Q: The target is a HesB/IscA family protein from an unclassified Rhodoblastus: MSELVAEQVVATERALKRVAEVLRDEAPGSFLRISVNGGGCSGFQYAFDIVPAAEEGDIILGDSESRLALDPVSLDYIKGAQIDFVDDLMGSSFRIENPNATASCGCGTSFAV

The starting antibody Fv, numbered sequentially along each chain, is: VH: QVQLVQSGGGVVQPGRSLKLSCLASGYTFSNYNMNWVKQRPGRGLEWIGRIESFMPGTHYNQDFKDRFTISRDKSKNTLYLQMNSLRPEDTAVYYCARQRNAGLADWGQGTLVTVSS VL: DIQMTQSPSTLSASVGDRVTITCKASENIRKSLSWYQQKPGKAPKLLIYGASYLQTGVPSRFSGSGSGTDFTLTISSLQPDDFATYYCGQGYGFTFTFGQGTKVEVK

The two are predicted to dock like this:
């Protein structure tokens, strides 16, 4: 496996399945888009939003049904991360395992580098 | 047909608390970030905060962070705004809004809160 | 926080006029800008999202353009229904931020 794989952002099968479920009632061509924004309890925060189309240059992490896009400007903060979906007793949420994080808040939505 | 029906407003004295409600229908409530927006009489729009749907979390305009709390009950399709230590300058119409396409696509009808001695 | 500055604050216009309202962001927000219309006593209504996409049900005389920090809302031929207050809003940053508003009045 090359350096390319080590720097990829990957989504698990259950994350992609959830993406497809979220988008089922949305217009064709809609995406769930991920970005990393400044702020949050640890300095950076993951942001998710449903958008009408991927933006130019977005990194595509899924397929025609599991339309997941990543903001390329965010890549340095999230490269090598795994995007998962978990369903536990507290509820269902996406979960990001980010090797670039030096600390995370307990909820997992914020991190420091 | 997306609908956001608001309730819980009224007249309260300074220093008291109030909890606003926003009942959602016509969409899968848990799939969208939800926002609260304040508008003082004759003034512009002021974003209060947002509750996230895809990961746990809330975000606030710093002017409100200490006194206002956003929560929701997914089983009741209801968004809440808890407002504590109310001041006369909190007199405003409060809107809930569903976020979509990086914008506030659907809005409730607004709830008037009046804080006066 | 990202600051949004609208110009002008008030604009007097006649039916048929081409109206242009500008919004400037304090930092690059890409295309994460939306435009809203509000009439007295009513909730705001989304007009434009993603800087240039027309919301369903909004008349085609409304258009949006821009990217980065400079954005424009244009009404190609003002109609009586268009006298209202207009806001820009950005959703790129950690917080959501509105411009201060532009009131479009009868000349």
């Amino acid at each position: 496996m090359s350096e390319l794989v080590a720097e990829q952002v990957v989504a698990t099968e259950r994350a992609l399945k959830r993406v497809a479920e979220v988008l089922r009632d949305e217009a064709p061509g809609s995406f769930l888009r991920i970005s990393v924004n400044g702020g949050g309890c640890s300095g950076f925060q993951y942001a998710f939003d449903i958008v009408p189309a991927a933006e130019e240059g977005d990194i595509i992490l899924g397929d025609s049904e599991s339309r997941l896009a990543l903001d390329p400007v965010s890549l340095d903060y999230i490269k090598g991360a795994q995007i998962d979906f978990v369903d536990d007793l507290m509820g269902s949420s996406f979960r990001i395992e980010n090797p670039n994080a030096t600390a995370s808040c307990g909820c997992g939505t914020s991190f420091a580098v | 047909q997306v609908q956001l029906v608001q309730s819980g407003g009224g007249v309260v004295q300074p220093g008291r608390s109030l909890k606003l409600s926003c009942l959602a229908s016509g969409y899968t409530f848990s799939n969208y970030n939800m926002n609260w927006v304040k508008q003082r009489p004759g003034r512009g729009l002021e974003w209060i905060g947002r509750i996230e749907s895809f990961m746990p979390g809330t975000h606030y305009n710093q002017d409100f962070k200490d006194r206002f709390t956003i929560s929701r009950d997914k089983s009741k399709n209801t968004l809440y705004l808890q407002m504590n230590s109310l001041r006369p300058e909190d007199t405003a119409v409060y809107y809930c809004a569903r976020q979509r396409n990086a914008g506030l696509a659907d809005w409730g009808q607004g709830t008037l809160v009046t804080v006066s001695s | 926080d990202i600051q949004m500055t609208q110009s002008p604050s008030t604009l007097s216009a006649s039916v048929g006029d081409r109206v242009t309202i500008t919004c400037k962001a304090s930092e690059n927000i890409r295309k994460s800008l939306s435009w809203y219309q509000q009439k007295p006593g009513k909730a705001p209504k989304l007009l434009i999202y993603g800087a240039s996409y027309l919301q369903t049900g909004v008349p085609s005389r409304f258009s949006g353009s821009g990217s980065g920090t400079d954005f424009t809302l244009t009404i190609s031929s003002l109609q009586p229904d268009d006298f209202a207050t207009y806001y820009c809003g950005q959703g790129y940053g950690f917080t959501f931020t509105f411009g201060q508003g532009t009131k479009v009045e009868v000349k």

A: Every structure and effect described here is computed, not measured.

Q: The first mutant combines heavy p.Arg100Val in CDR-H3 with light p.Arg30Tyr in CDR-L1. Heavy Arg100 forms a salt bridge with target Glu26; light Arg30 forms one with target Asp71 and touches Val73. What happens?

A: The predicted effect is positive, and this becomes the parent. Neither new residue makes steady contact, but heavy Asn31 gains a hydrogen bond to target Glu26. The salt bridges appear dispensable.

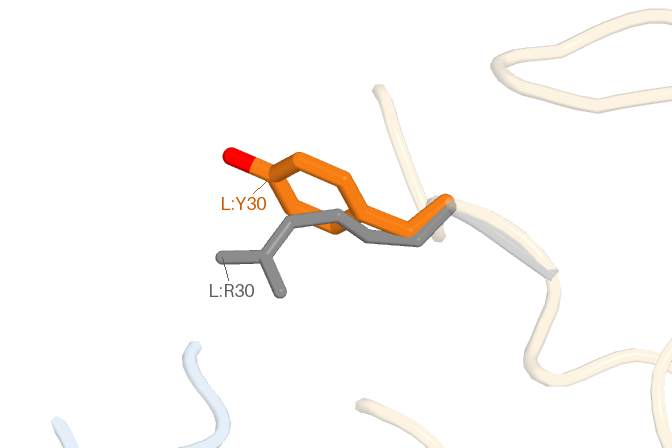
Light p.Arg30Tyr, old side chain gray and new orange, with no target residue (blue in other close-ups) near enough to draw. Here and below, any dashes link polar atoms that lie close in one sampled model; the text follows the consensus of the predictions, so the two can differ.

Q: What about heavy p.Phe54Asp in CDR-H2 with light p.Tyr92Thr in CDR-L3? Phe54 nestles among target Val22, Leu32, Phe48, Ile50 and Phe94; Tyr92 lies against target Asn37 and Gly38.

A: The calculation strongly disfavors it, giving no reliable pose. Burying a charge in that hydrophobic pocket is probably costly.

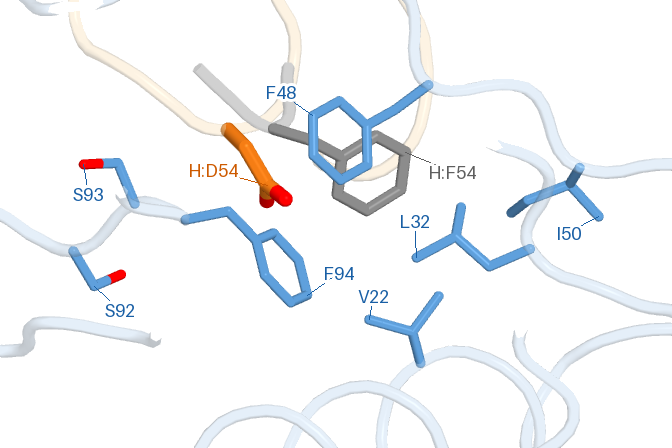
Heavy p.Phe54Asp overlaid on the parent's pose, near target Val22, Phe48 and Phe94.

Q: And heavy p.Pro56Leu with light p.Tyr92His? Pro56, in CDR-H2, touches target Ser93 and Cys107; Tyr92 hydrogen-bonds to target Gly38's backbone.

A: The predicted effect is neutral, so the parent stays. Leu56 keeps only the Ser93 contact, while His92 preserves tyrosine's contacts, plausibly as another polar ring.

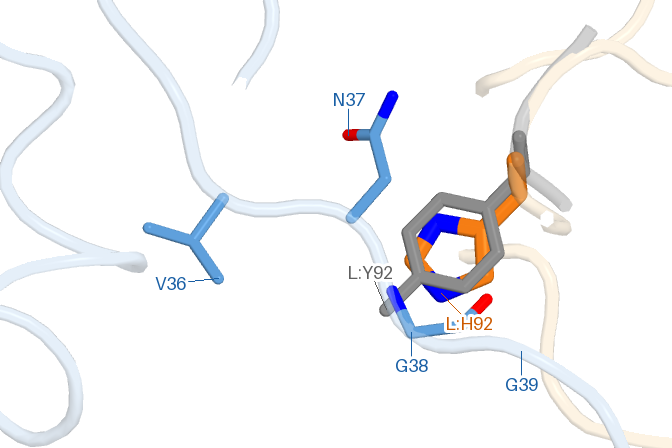
Light p.Tyr92His beside target Asn37 and Gly38.

Q: How does heavy p.Phe54Glu fare with heavy p.Pro56Ile? Phe54 fills the pocket, and Pro56's backbone hydrogen-bonds to target Thr109.

A: The predicted effect is strongly negative. No dependable pose emerges, and an acid in the pocket is again the likely cause.

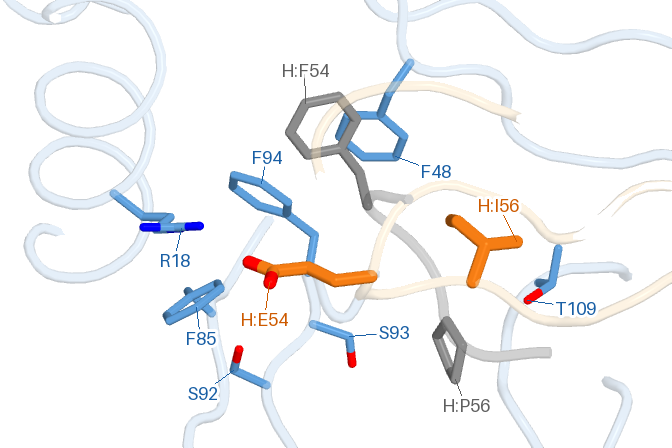
Heavy p.Phe54Glu and p.Pro56Ile overlaid on the parent's pose, near target Phe48, Phe94 and Thr109.

Q: Take heavy p.Pro56Phe with light p.Phe94Leu. Pro56 rests on target Ser93 and Cys107; light Phe94, in CDR-L3, on target Gly43, Phe44, Gln45 and Ser110.

A: Favored by the calculation, this pair becomes the parent. Phe56 spreads over target Met90, Gly91, Ser92 and Ser93, while Leu94 touches target Gly40 and Gln45. A flat ring may suit that stretch of mostly small residues, though either change could be responsible.

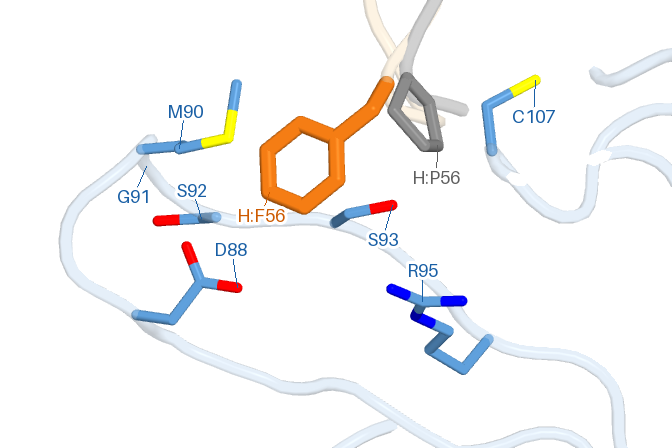
Heavy p.Pro56Phe beside target Met90, Gly91, Ser92 and Ser93.

Q: What of heavy p.Tyr32Ser with heavy p.Phe56Val? Tyr32, in CDR-H1, rests against and hydrogen-bonds to target Glu26; Phe56 covers target Met90 through Ser93.

A: A large negative effect is predicted. The pose shifts, Ser32 has no steady partner, and Val56 sits against target Cys107 instead. Both seem too short to replace the rings.

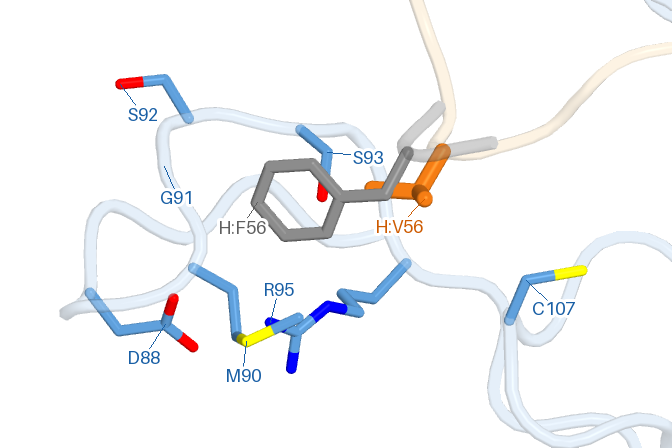
Heavy p.Phe56Val near target Met90, Ser93 and Cys107.

Q: Consider light p.Tyr92Leu with light p.Gly93Leu. Tyr92 hydrogen-bonds to target Asn37, Gly38 and Gln45, and Gly93's backbone to Gln45.

A: The calculation disfavors this. Leu92 touches target Asn37 and Leu93 touches Gly38, but both lose their hydrogen bonds, which nonpolar contact apparently cannot replace.

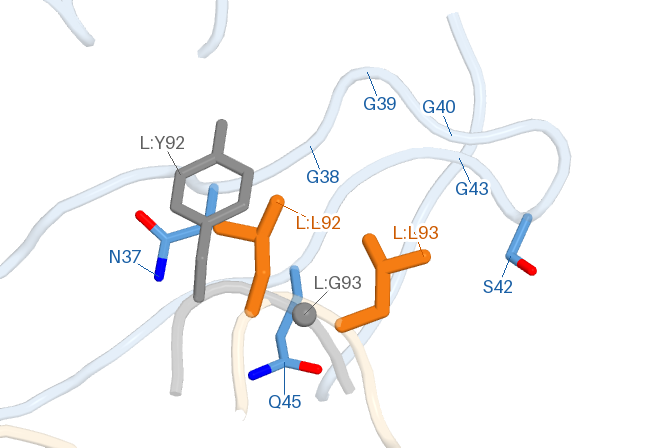
Light p.Tyr92Leu and p.Gly93Leu near target Asn37, Gly38 and Gln45.

Q: And heavy p.Thr28Val with heavy p.Phe56Trp? Thr28, in CDR-H1, touches target Asp25; Phe56 reaches target Met90.

A: Here the predicted effect is strongly negative. Val28 makes no steady contact; Trp56 covers target Gly91 through Ser93 but misses Met90. The larger ring may fit less well.

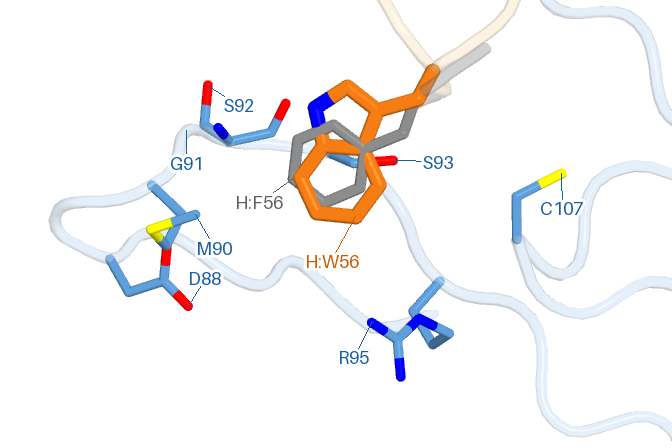
Heavy p.Phe56Trp near target Met90, Gly91 and Ser92.

Q: What follows from heavy p.Met55Ser with heavy p.Phe56Val? Met55, in CDR-H2, contacts target Tyr46, Phe48, Phe94 and Thr109, while Phe56 covers Met90 through Ser93.

A: It is disfavored by the calculation. Both smaller residues merely graze the target, presumably leaving hydrophobic surface uncovered.

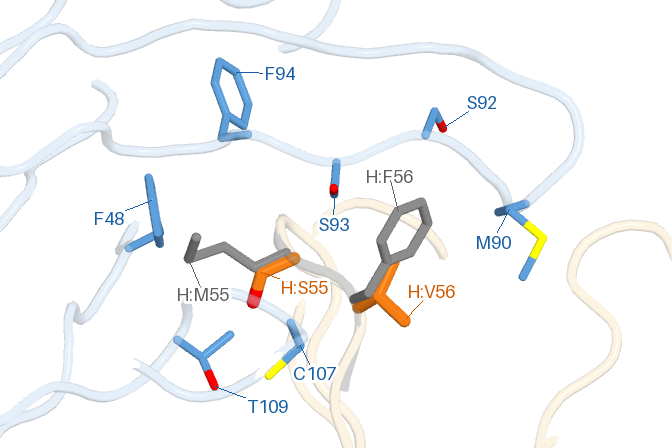
Heavy p.Met55Ser and p.Phe56Val near target Phe48, Ser93 and Phe94.

Q: How about heavy p.Thr28Ala with light p.Tyr92Asn? Thr28 meets target Asp25, and Tyr92 lies along target Asn37 and Gly38.

A: The prediction shows a large negative effect. Ala28 loses its contact and Asn92 only brushes Asn37, suggesting that polarity alone cannot replace the ring.

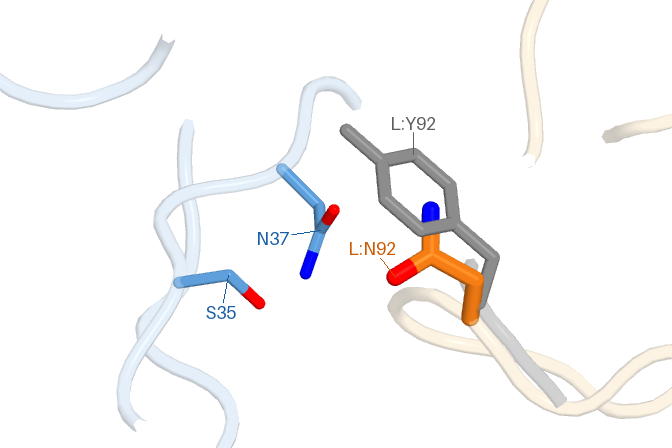
Light p.Tyr92Asn, with the parent overlaid on the new pose, near target Ser35 and Asn37.

Q: Suppose heavy p.Phe56Asp joins light p.Leu94Lys. Phe56 covers target Met90 through Ser93; Leu94 touches target Gly40 and Gln45.

A: Strongly disfavored by the calculation, this mutant has no trustworthy pose. Both changes put charge against uncharged partners, so either could be at fault.

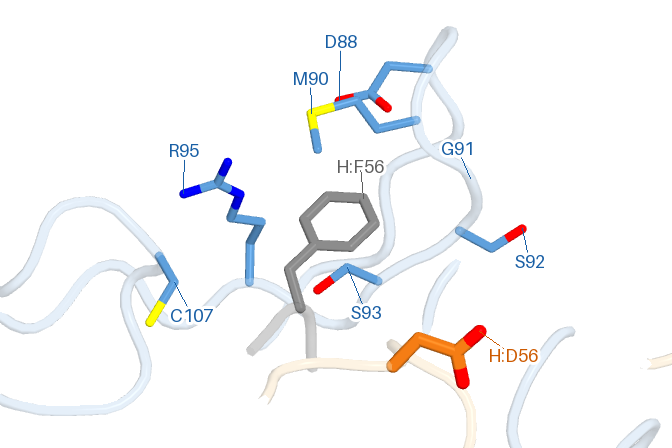
Heavy p.Phe56Asp overlaid on the parent's pose, near target Asp88, Met90 and Ser93.

Q: What about heavy p.Thr28Val with light p.Tyr92Phe? Thr28 touches target Asp25; Tyr92 hydrogen-bonds to target Asn37, Gly38 and Gln45.

A: The predicted effect is negative. Val28 skims Asp25, while Phe92 stays against Asn37 and Gly38 but keeps only the Asn37 bond. Each change removes a hydroxyl, and either loss may matter.

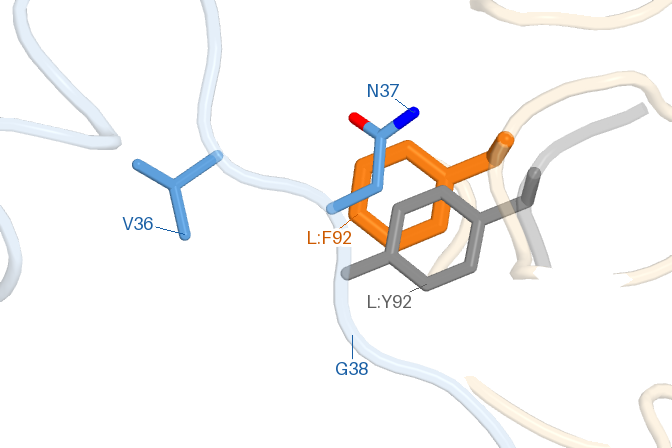
Light p.Tyr92Phe beside target Val36, Asn37 and Gly38.

Q: And heavy p.Tyr32Arg with light p.Tyr92Phe? Tyr32 bonds to target Glu26, and Tyr92 to target Gly38's backbone.

A: The calculation disfavors it sharply and finds no reliable pose. The previous mutant retains a pose with Phe92, so Arg32 is the likelier cause, despite its charge complementing Glu26.

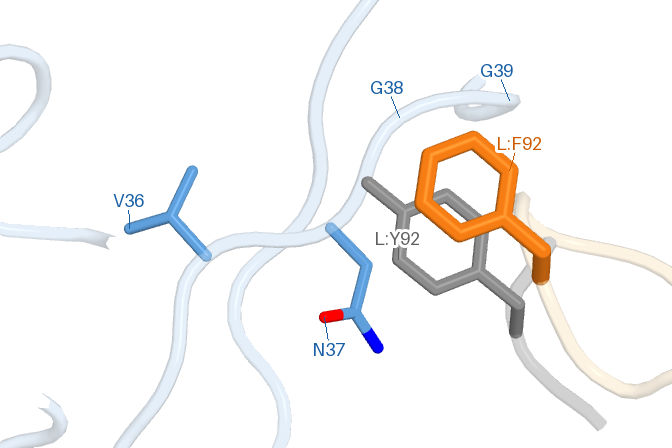
Light p.Tyr92Phe overlaid on the parent's pose, near target Asn37 and Gly38.

Q: Take heavy p.Met55Tyr with heavy p.Phe56Tyr. Met55 meets target Tyr46, Phe48, Phe94 and Thr109; Phe56 spans target Met90 through Ser93.

A: The predicted effect is large and negative. Tyr55 keeps only Phe48 and Thr109, and Tyr56 hardly reaches Ser92 and Ser93. Added bulk and hydroxyls may prevent close seating.

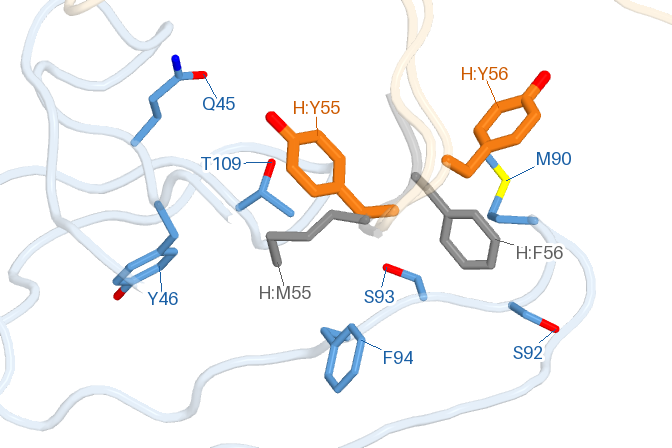
Heavy p.Met55Tyr and p.Phe56Tyr near target Tyr46, Ser93 and Phe94.

Q: How does heavy p.Phe54Ile do with heavy p.Phe56Glu? Phe54 occupies the pocket, and Phe56 lies over target Met90 through Ser93.

A: It is heavily disfavored by the calculation, with no credible pose. Isoleucine may underfill the pocket, or glutamate may suit its uncharged surroundings poorly.

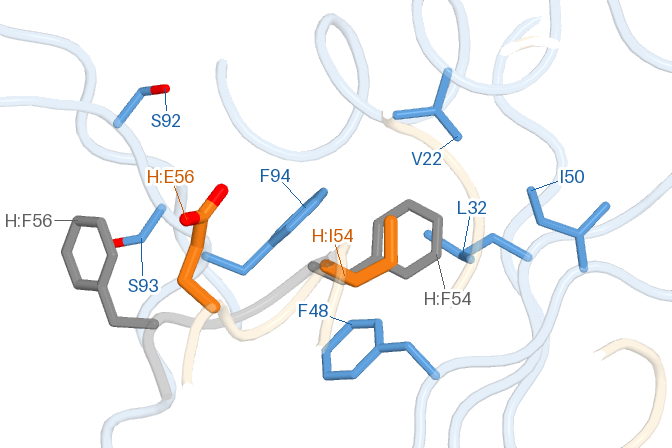
Heavy p.Phe54Ile and p.Phe56Glu overlaid on the parent's pose, near target Phe48, Ser93 and Phe94.

Q: And heavy p.Asn31Val with heavy p.Met55Val? Asn31, in CDR-H1, hydrogen-bonds to target Glu26 and Val22's backbone; Met55 contacts the target's aromatic patch.

A: A strongly negative effect is predicted, without a dependable pose. Valine lacks both asparagine's hydrogen-bonding group and methionine's reach, and either could explain it.

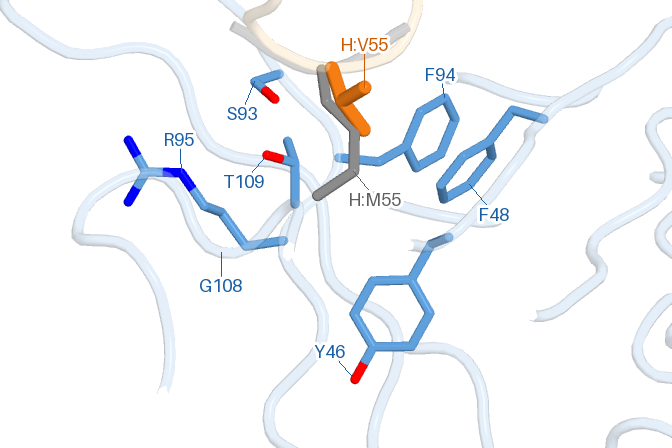
Heavy p.Met55Val near target Tyr46, Phe48 and Phe94.

Q: Which design comes out best?

A: The parent carrying heavy p.Pro56Phe and p.Arg100Val with light p.Arg30Tyr and p.Phe94Leu. The calculation strongly favors it over the start and models its interface confidently: VH: QVQLVQSGGGVVQPGRSLKLSCLASGYTFSNYNMNWVKQRPGRGLEWIGRIESFMFGTHYNQDFKDRFTISRDKSKNTLYLQMNSLRPEDTAVYYCARQVNAGLADWGQGTLVTVSS VL: DIQMTQSPSTLSASVGDRVTITCKASENIYKSLSWYQQKPGKAPKLLIYGASYLQTGVPSRFSGSGSGTDFTLTISSLQPDDFATYYCGQGYGLTFTFGQGTKVEVK

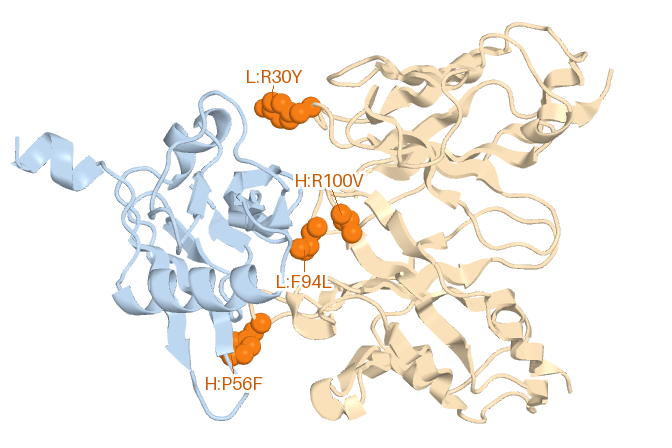
The final complex, target pale blue and binder pale orange, with changed side chains as orange spheres.

Q: What does this target want from a binder?

A: The predictions favor a hydrophobic CDR-H2: heavy Phe54 in the pocket of target Val22, Leu32, Phe48, Ile50 and Phe94, flexible heavy Met55 against the neighboring aromatics, and heavy Phe56 over target Met90 through Ser93. Around it they favor polar contacts: heavy Thr28, Asn31 and Tyr32 at target Asp25 and Glu26, and a polar ring at light 92, followed by Gly93 and Leu94, along target Asn37 to Gln45.

They disfavor mutants with acids at heavy 54 or 56, small residues at heavy 32 or 55, or rings bulkier than phenylalanine at heavy 56, and they do not require the starting salt bridges. Because every change comes paired, these individual preferences remain inferences.